User: The target is the mRNA interferase MazF from Pseudomonadota: MIADAGDLVWCDFTPTLGTEQSGRRPALILSPRAYNIASGRSIACPVSSTTGDWAWNLSLPEGLGTKGVVLVDQVRAVHNETRLFRLIERVPDVFLAEVRARLAPLLGMN

The starting design is a 65-residue minibinder: SREEARRTIRELIALISFLRAPKEIKEMEAAMYGSPRAAQAARDAGEMIDSLEKFKNELIRRYFS

Here is the predicted structure of the unmutated complex.
């Protein structure tokens, strides 16, 4: 399927070489639809039910059917046709903007 | 359309900026601990940034040159 930025999608993270992450997990799509169509891939962060203390992890907002933490440091490219199976829901636009901008203050500290 | 391209370019810039810190963190981990996994993660992040920059530059060329 072709997703857009802000979509939570069921994504298959089955490892290709000896990794421990396998099976389907929710993923937050960060790349815009035009890029996803043109490249055949989407840039996504997995969502985990485990809360961590990592400074860049973001808890999904209340009111969503999906619960968990967006693992920002595990962002990766995934092939649309083999990895993305079904739209779950969209996150609020303000949350997507926060994820995209989370590191911008650190890069623009000047 | 030019307006859609402008919006997409802004989104690409934000995403590229977002990816720089994970890349730098993984580069630091590779240097400090000699981690092959961190080194690969840093290269993967760099490839994502390069792909996004390529697409951004193509949109600029097509709609704003």

Where do they meet?

Expert: The structures here are computed, so every effect on binding is a prediction, not a measurement. The binder's first helix runs from target Pro32 across a largely nonpolar patch around Leu30, Val75 and Leu103, then on to Trp56. Its second helix lies against target Tyr35, Ile43 and their neighbors.

User: With that design as the current lead, what does phenylalanine 18 to arginine do?

Expert: It is predicted to impair binding severely. Phe18, on the binder's first helix, nestles among target Leu30, Val72, Val75, Val99, Arg100 and Leu103. The mutant has no reliable placement, but a positive charge probably suits neither the greasy patch nor Arg100.

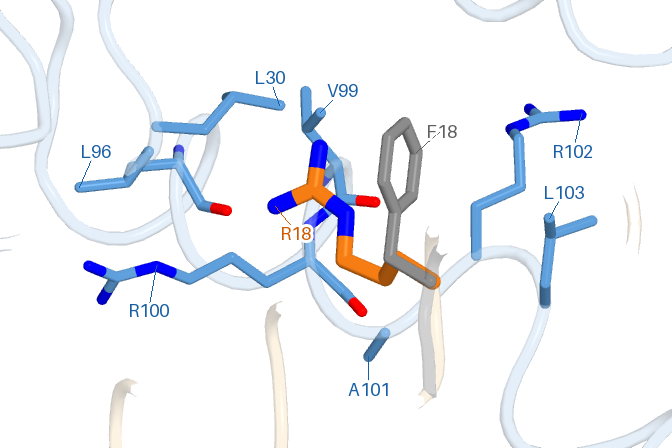
Phenylalanine 18 to arginine, overlaid on the lead's pose, with the old side chain gray, the new one orange and target residues including Leu30, Arg100 and Leu103 blue. Only one of the repeated predictions is pictured each time, with dashes for its possible hydrogen bonds; the text counts only contacts that most of the models share.

User: What about leucine 19 to methionine?

Expert: The modelled interface deteriorates. Both side chains touch target Val75 from the first helix, so the contacts do not explain the difference.

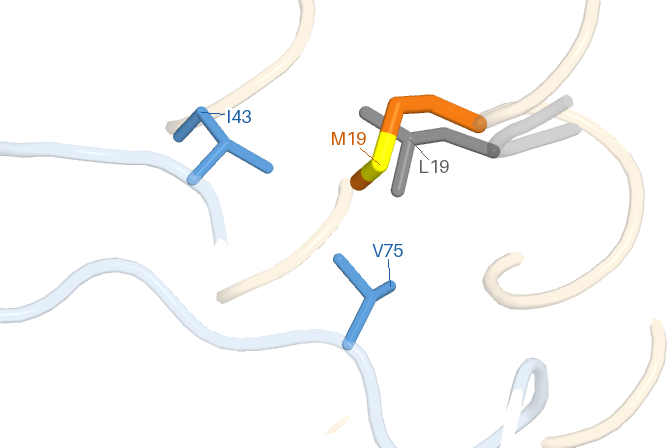
Leucine 19 to methionine, beside target Ile43 and Val75.

User: And glutamate 11 to tryptophan?

Expert: This mutant is far less likely to bind, by the model. Binder Glu11, in the first helix, rests on Pro32 in a target loop. The new arrangement is uncertain, though the indole may be too bulky there.

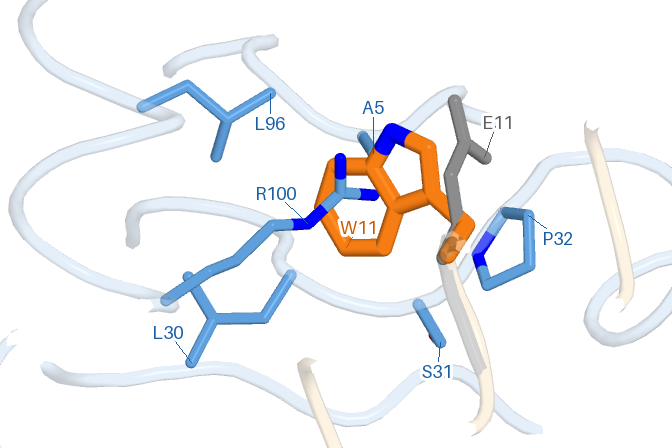
Glutamate 11 to tryptophan, overlaid near target Ala5, Pro32 and Arg100.

User: How does alanine 21 to leucine fare with leucine 52 to isoleucine?

Expert: The pair is predicted to impair binding greatly. Binder Ala21 meets target Leu103, while Leu52, on the second helix, lies against target Tyr35 and Ile43. No dependable pose emerges. Added bulk at 21 or branching near the backbone at 52 could be responsible.

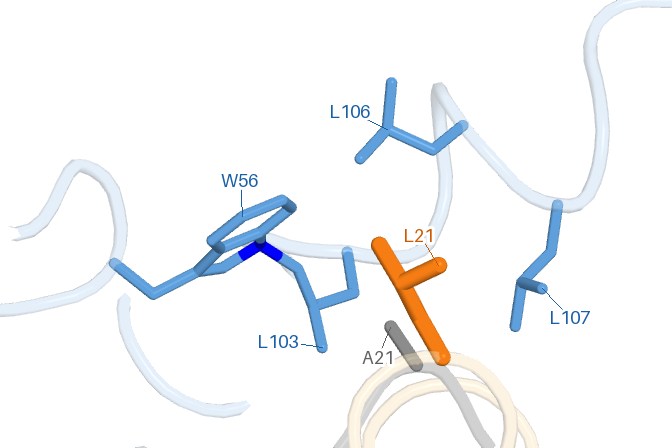
Alanine 21 to leucine, overlaid near target Trp56, Leu103 and Leu107.

User: What happens with phenylalanine 18 to glutamate?

Expert: By the model, it is less likely to bind. The glutamate forms a salt bridge with target Arg100 and still touches Leu103, but gives up Leu30 and the valines. Binder Leu15 also loses target Ile43, and binder Ala21 shifts from target Leu103 to Ala104. The charge pair apparently cannot repay the lost nonpolar packing.

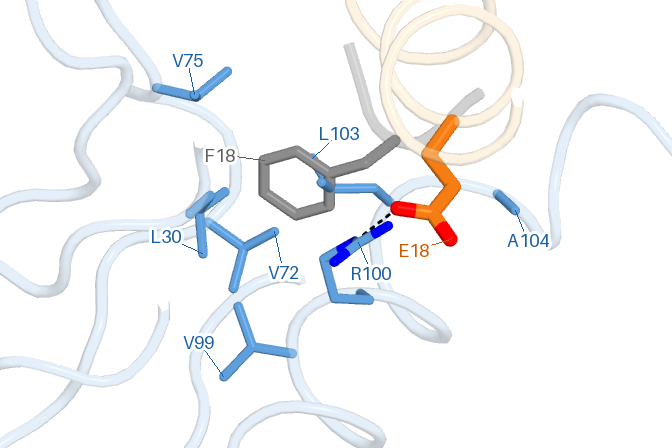
Phenylalanine 18 to glutamate, among target Leu30, Val75, Arg100 and Leu103.

User: Alanine 21 to methionine, plus leucine 52 to phenylalanine?

Expert: The modelled interface deteriorates sharply. Both swaps add volume where the lead already touches the target, at Leu103 and at Tyr35 and Ile43. Crowding is plausible, but the binder's position is unresolved and neither swap is isolated.

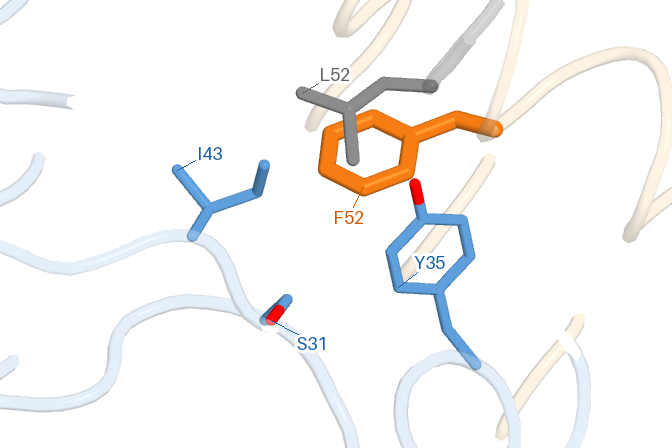
Leucine 52 to phenylalanine, beside target Ser31, Tyr35 and Ile43.

User: What about leucine 19 to methionine with methionine 48 to valine?

Expert: Binding becomes much less likely, by the model. Binder Leu19 touches target Val75, and second-helix Met48 reaches the target's strand residues Ile43, Arg76 and Ala77. The swap at 19 costs less alone, which suggests that valine adds harm, perhaps by falling short of the strands. There is no trustworthy pose to check.

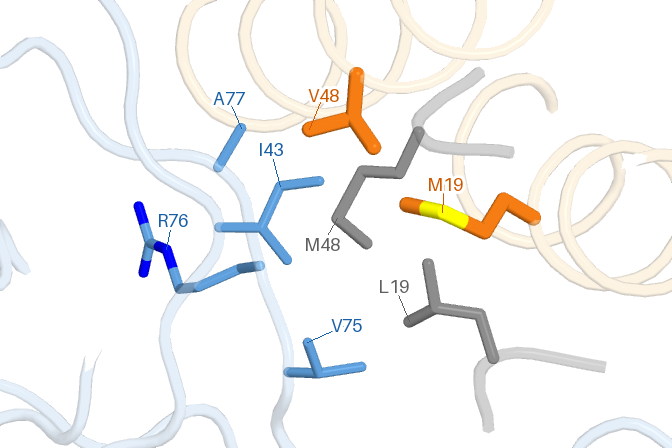
Methionine 48 to valine and leucine 19 to methionine, with target Ile43, Val75, Arg76 and Ala77.

User: And serine 17 to methionine with leucine 52 to valine?

Expert: Together they are predicted to impair binding heavily, leaving the complex ill defined. Binder Ser17, in the first helix, only grazes target Leu107. Valine may not reach target Tyr35 and Ile43 as leucine does, though the methionine could also contribute.

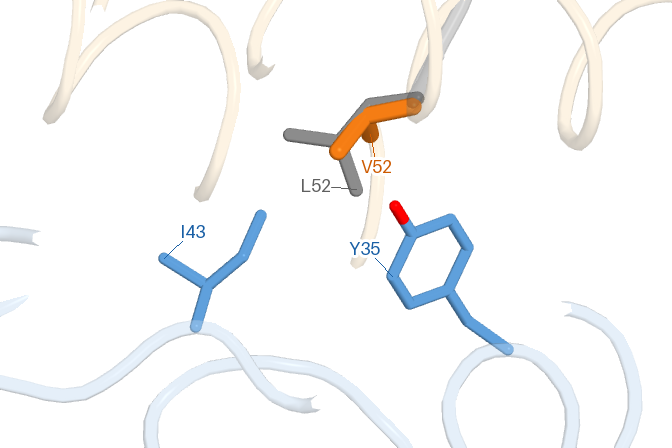
Leucine 52 to valine, overlaid near target Tyr35 and Ile43.

User: What does methionine 48 to leucine do?

Expert: The modelled interface deteriorates greatly, and the new contacts cannot be read reliably. Leucine is nonpolar too, so shape seems to matter: an unbranched, flexible chain may fit against target Ile43, Arg76 and Ala77 where leucine and valine cannot.

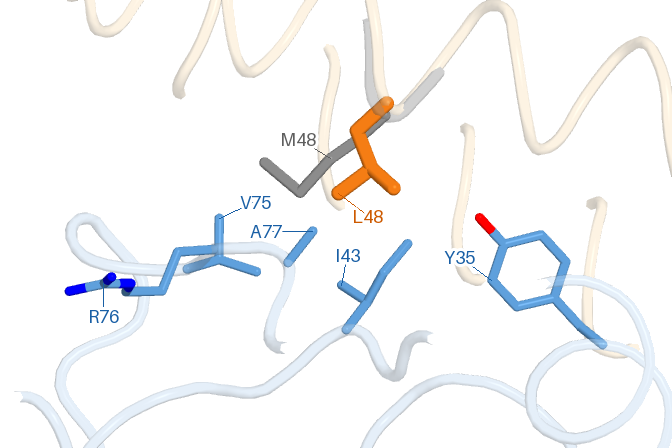
Methionine 48 to leucine, overlaid near target Ile43, Arg76 and Ala77.

User: Suppose glutamate 11 to tryptophan is combined with phenylalanine 18 to arginine?

Expert: That mutant is far less likely to bind, by the model, as with each swap alone. It has no settled pose, and nothing suggests that a ring near target Pro32 compensates for removing one from the Leu30 patch.

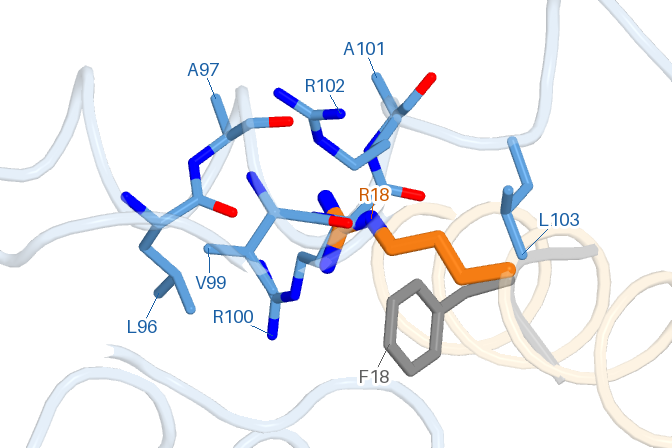
Phenylalanine 18 to arginine, overlaid near target Val99, Arg100 and Leu103.

User: Phenylalanine 18 to histidine, with leucine 52 to tryptophan?

Expert: These swaps are predicted to impair binding severely. Histidine offers the target's nonpolar patch a smaller, more polar ring, and tryptophan may crowd target Tyr35 and Ile43. The geometry is uncertain, and either could be the cause.

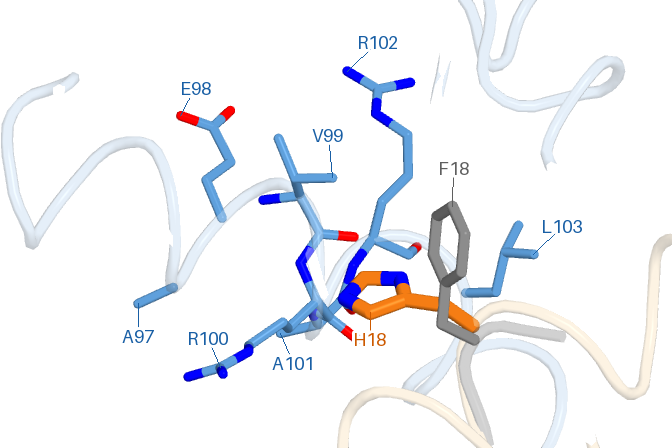
Phenylalanine 18 to histidine, overlaid near target Val99, Arg100 and Leu103.

User: How about leucine 15 to phenylalanine?

Expert: By the model, binding is much less likely. Binder Leu15 sits a helical turn from Phe18 and fits against target Leu30, Ser31 and Ile43. The mutant cannot be placed with confidence, possibly because that space does not admit a rigid ring.

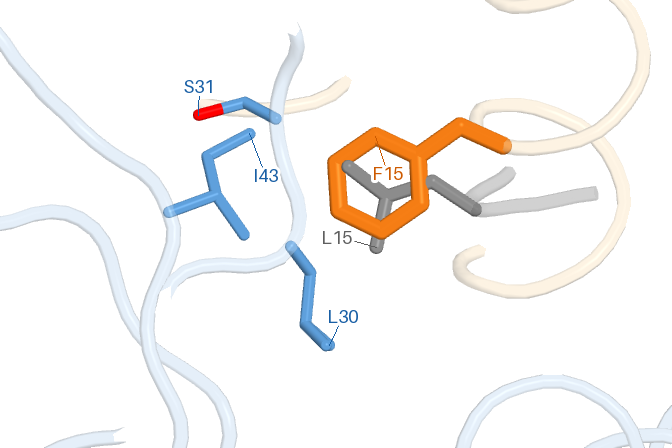
Leucine 15 to phenylalanine, beside target Leu30, Ser31 and Ile43.

User: And phenylalanine 18 to valine?

Expert: The modelled interface deteriorates. Valine keeps target Arg100 and Leu103 but no longer reaches Leu30, Val72, Val75 or Val99. Binder Glu11 also comes near target Asp4, a like charge. Position 18 seems to need reach as well as nonpolar character.

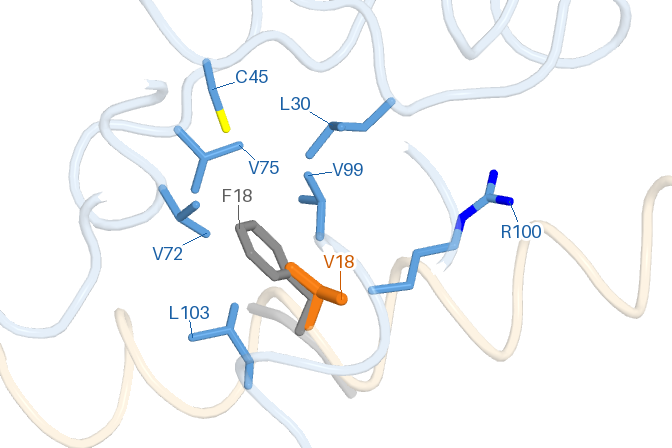
Phenylalanine 18 to valine, among target Leu30, Val72, Arg100 and Leu103.

User: What of leucine 15 to tryptophan with serine 17 to phenylalanine?

Expert: The combination is predicted to impair binding greatly, and yields no credible pose. Tryptophan may overfill the space by target Leu30 and Ser31, as suspected for phenylalanine at 15. The effect of a ring at 17, near target Leu107, cannot be separated out.

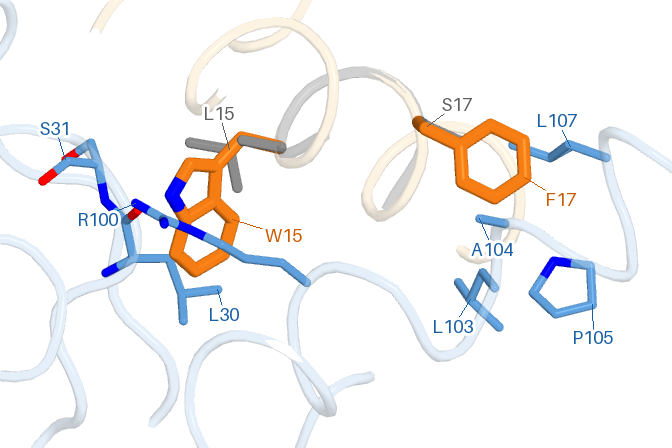
Leucine 15 to tryptophan and serine 17 to phenylalanine, overlaid near target Leu30, Ser31 and Leu107.

User: Phenylalanine 55 to leucine?

Expert: This one is far less likely to bind, by the model. Phe55, on the binder's second helix, covers Ala34, Tyr35 and Ala38 on a target helix. Where leucine ends up is unclear, but it probably cannot match the ring's broad face.

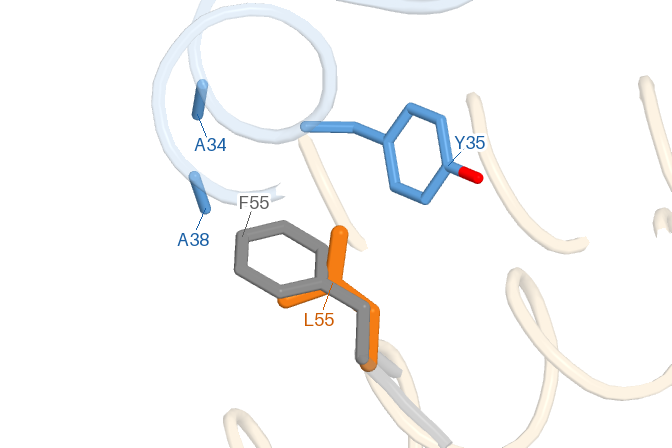
Phenylalanine 55 to leucine, overlaid near target Ala34, Tyr35 and Ala38.

User: What does leucine 52 to tyrosine do?

Expert: The modelled interface deteriorates sharply, with no well-defined complex. A long ring with a polar tip may fit poorly against target Tyr35 and Ile43. The paired mutants are consistent with a preference for leucine's shape, though only this one isolates the position.

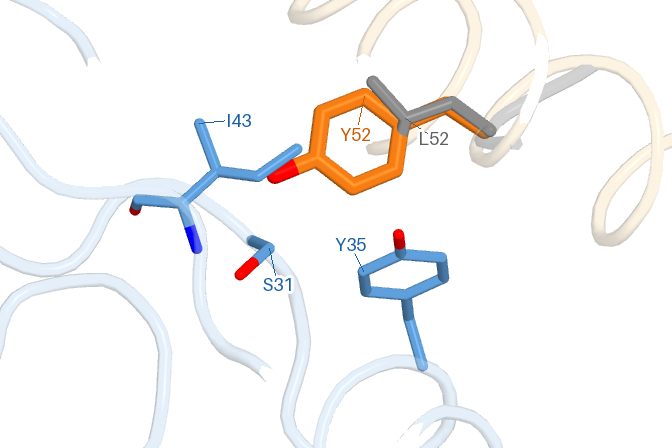
Leucine 52 to tyrosine, overlaid near target Ser31, Tyr35 and Ile43.

User: And proline 22 to leucine with isoleucine 25 to phenylalanine?

Expert: The pair is predicted to improve binding greatly, and this mutant becomes the current lead. In the first helix, binder Pro22 touches target Leu103, whereas Leu22 meets Asp73. Binder Ile25 touches target Trp56, and Phe25 keeps it while adding Trp54 and Leu107. Binder Lys26 gains a salt bridge with target Asp73, although binder Phe18 loses target Val99 and binder Glu11 nears the like-charged target Asp4. Removing proline may regularize the helix, and the ring may bury more surface, but neither swap can take sole credit.

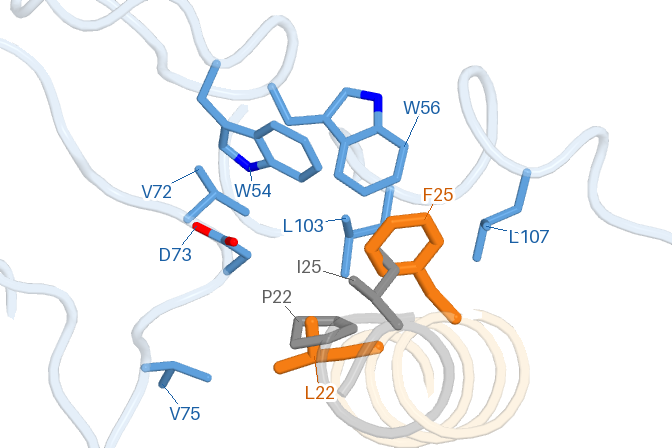
Proline 22 to leucine and isoleucine 25 to phenylalanine, with target Trp54, Trp56, Asp73 and Leu107.

User: On that lead, what about threonine 8 to histidine with phenylalanine 18 to valine?

Expert: Binding is less likely, by the model, so neither swap is kept. Early in the first helix, binder Thr8 rests on target Pro32, which histidine only brushes. Val18 retains just target Arg100 from the ring's partners. Binder Ala14 picks up Arg100, but binder Glu11 leaves target Pro32 and Asp4, and binder Leu52 loses target Ile43. The valine probably contributes, given its earlier effect alone.

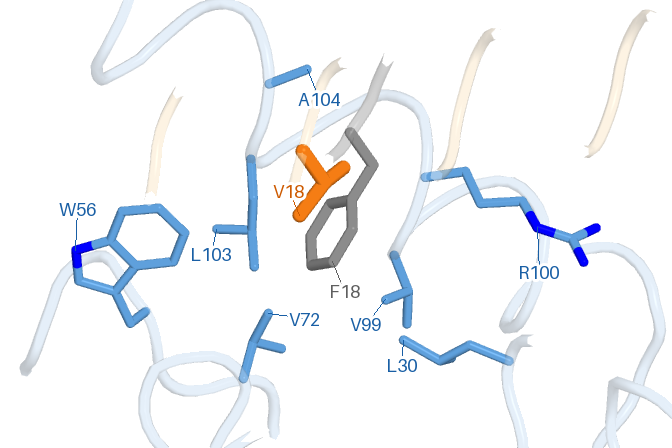
Phenylalanine 18 to valine, among target Leu30, Val72, Arg100 and Leu103.

User: What happens with phenylalanine 25 to leucine?

Expert: The modelled interface improves, and the swap joins the current lead. Leucine keeps target Trp54 and trades Trp56 and Leu107 for Leu106, while binder Glu11 gains contact with target Arg100. Leucine may sit more comfortably between the target's loop and helix, though the contacts alone do not settle why.

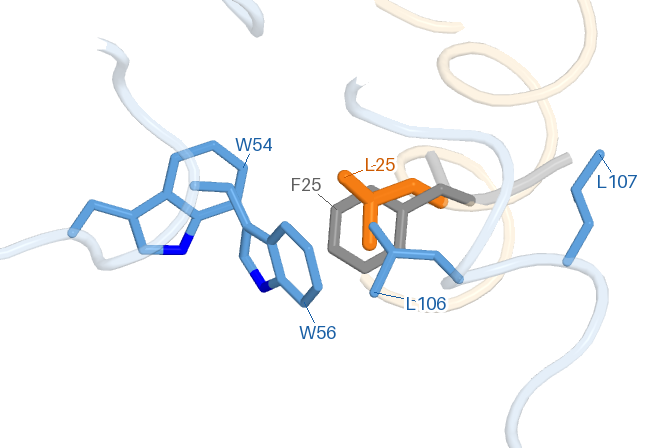
Phenylalanine 25 to leucine, beside target Trp54, Trp56, Leu106 and Leu107.

User: Which design comes out best overall?

Expert: The one carrying proline 22 to leucine and isoleucine 25 to leucine, which by the model is far more likely to bind than the start and has a confidently predicted interface.

Its sequence is: SREEARRTIRELIALISFLRALKELKEMEAAMYGSPRAAQAARDAGEMIDSLEKFKNELIRRYFS

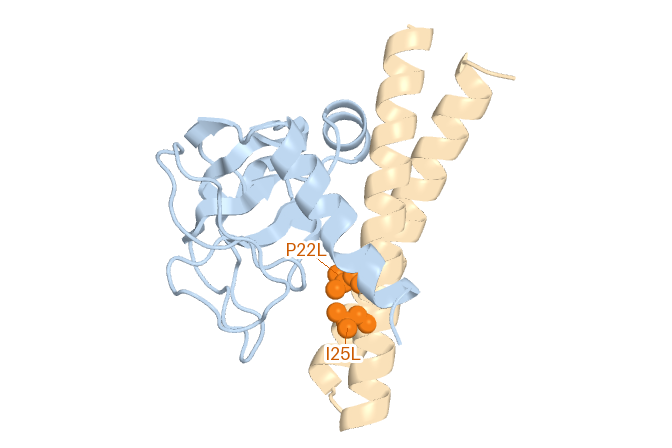
The whole final complex, with the target pale blue, the binder pale orange and the changed binder side chains, Leu22 and Leu25, as orange spheres.

User: So what does this target want from a binder?

Expert: The predictions favor closely fitted nonpolar side chains on both helices. On the first, that means Phe18 in the target patch around Leu30, Val72 and Leu103, flanked by binder Leu15 and Leu19. On the second, it means flexible Met48 against the target's strands, Leu52 against target Tyr35 and Ile43, and aromatic Phe55 over the target's helix. Binder Ser51 also hydrogen bonds to target Tyr35, though no swap tests it.

The predicted gains come from changing 22 and 25, with leucines reaching target Asp73, Leu103, Trp54 and Leu106, and binder Lys26 pairing with Asp73. The predictions argue against charge or a small side chain at 18, large rings at 11, 15 or 52, and branching at 48. Even mild-looking swaps, such as methionine at 19 or leucine at 55, are expected to impair binding.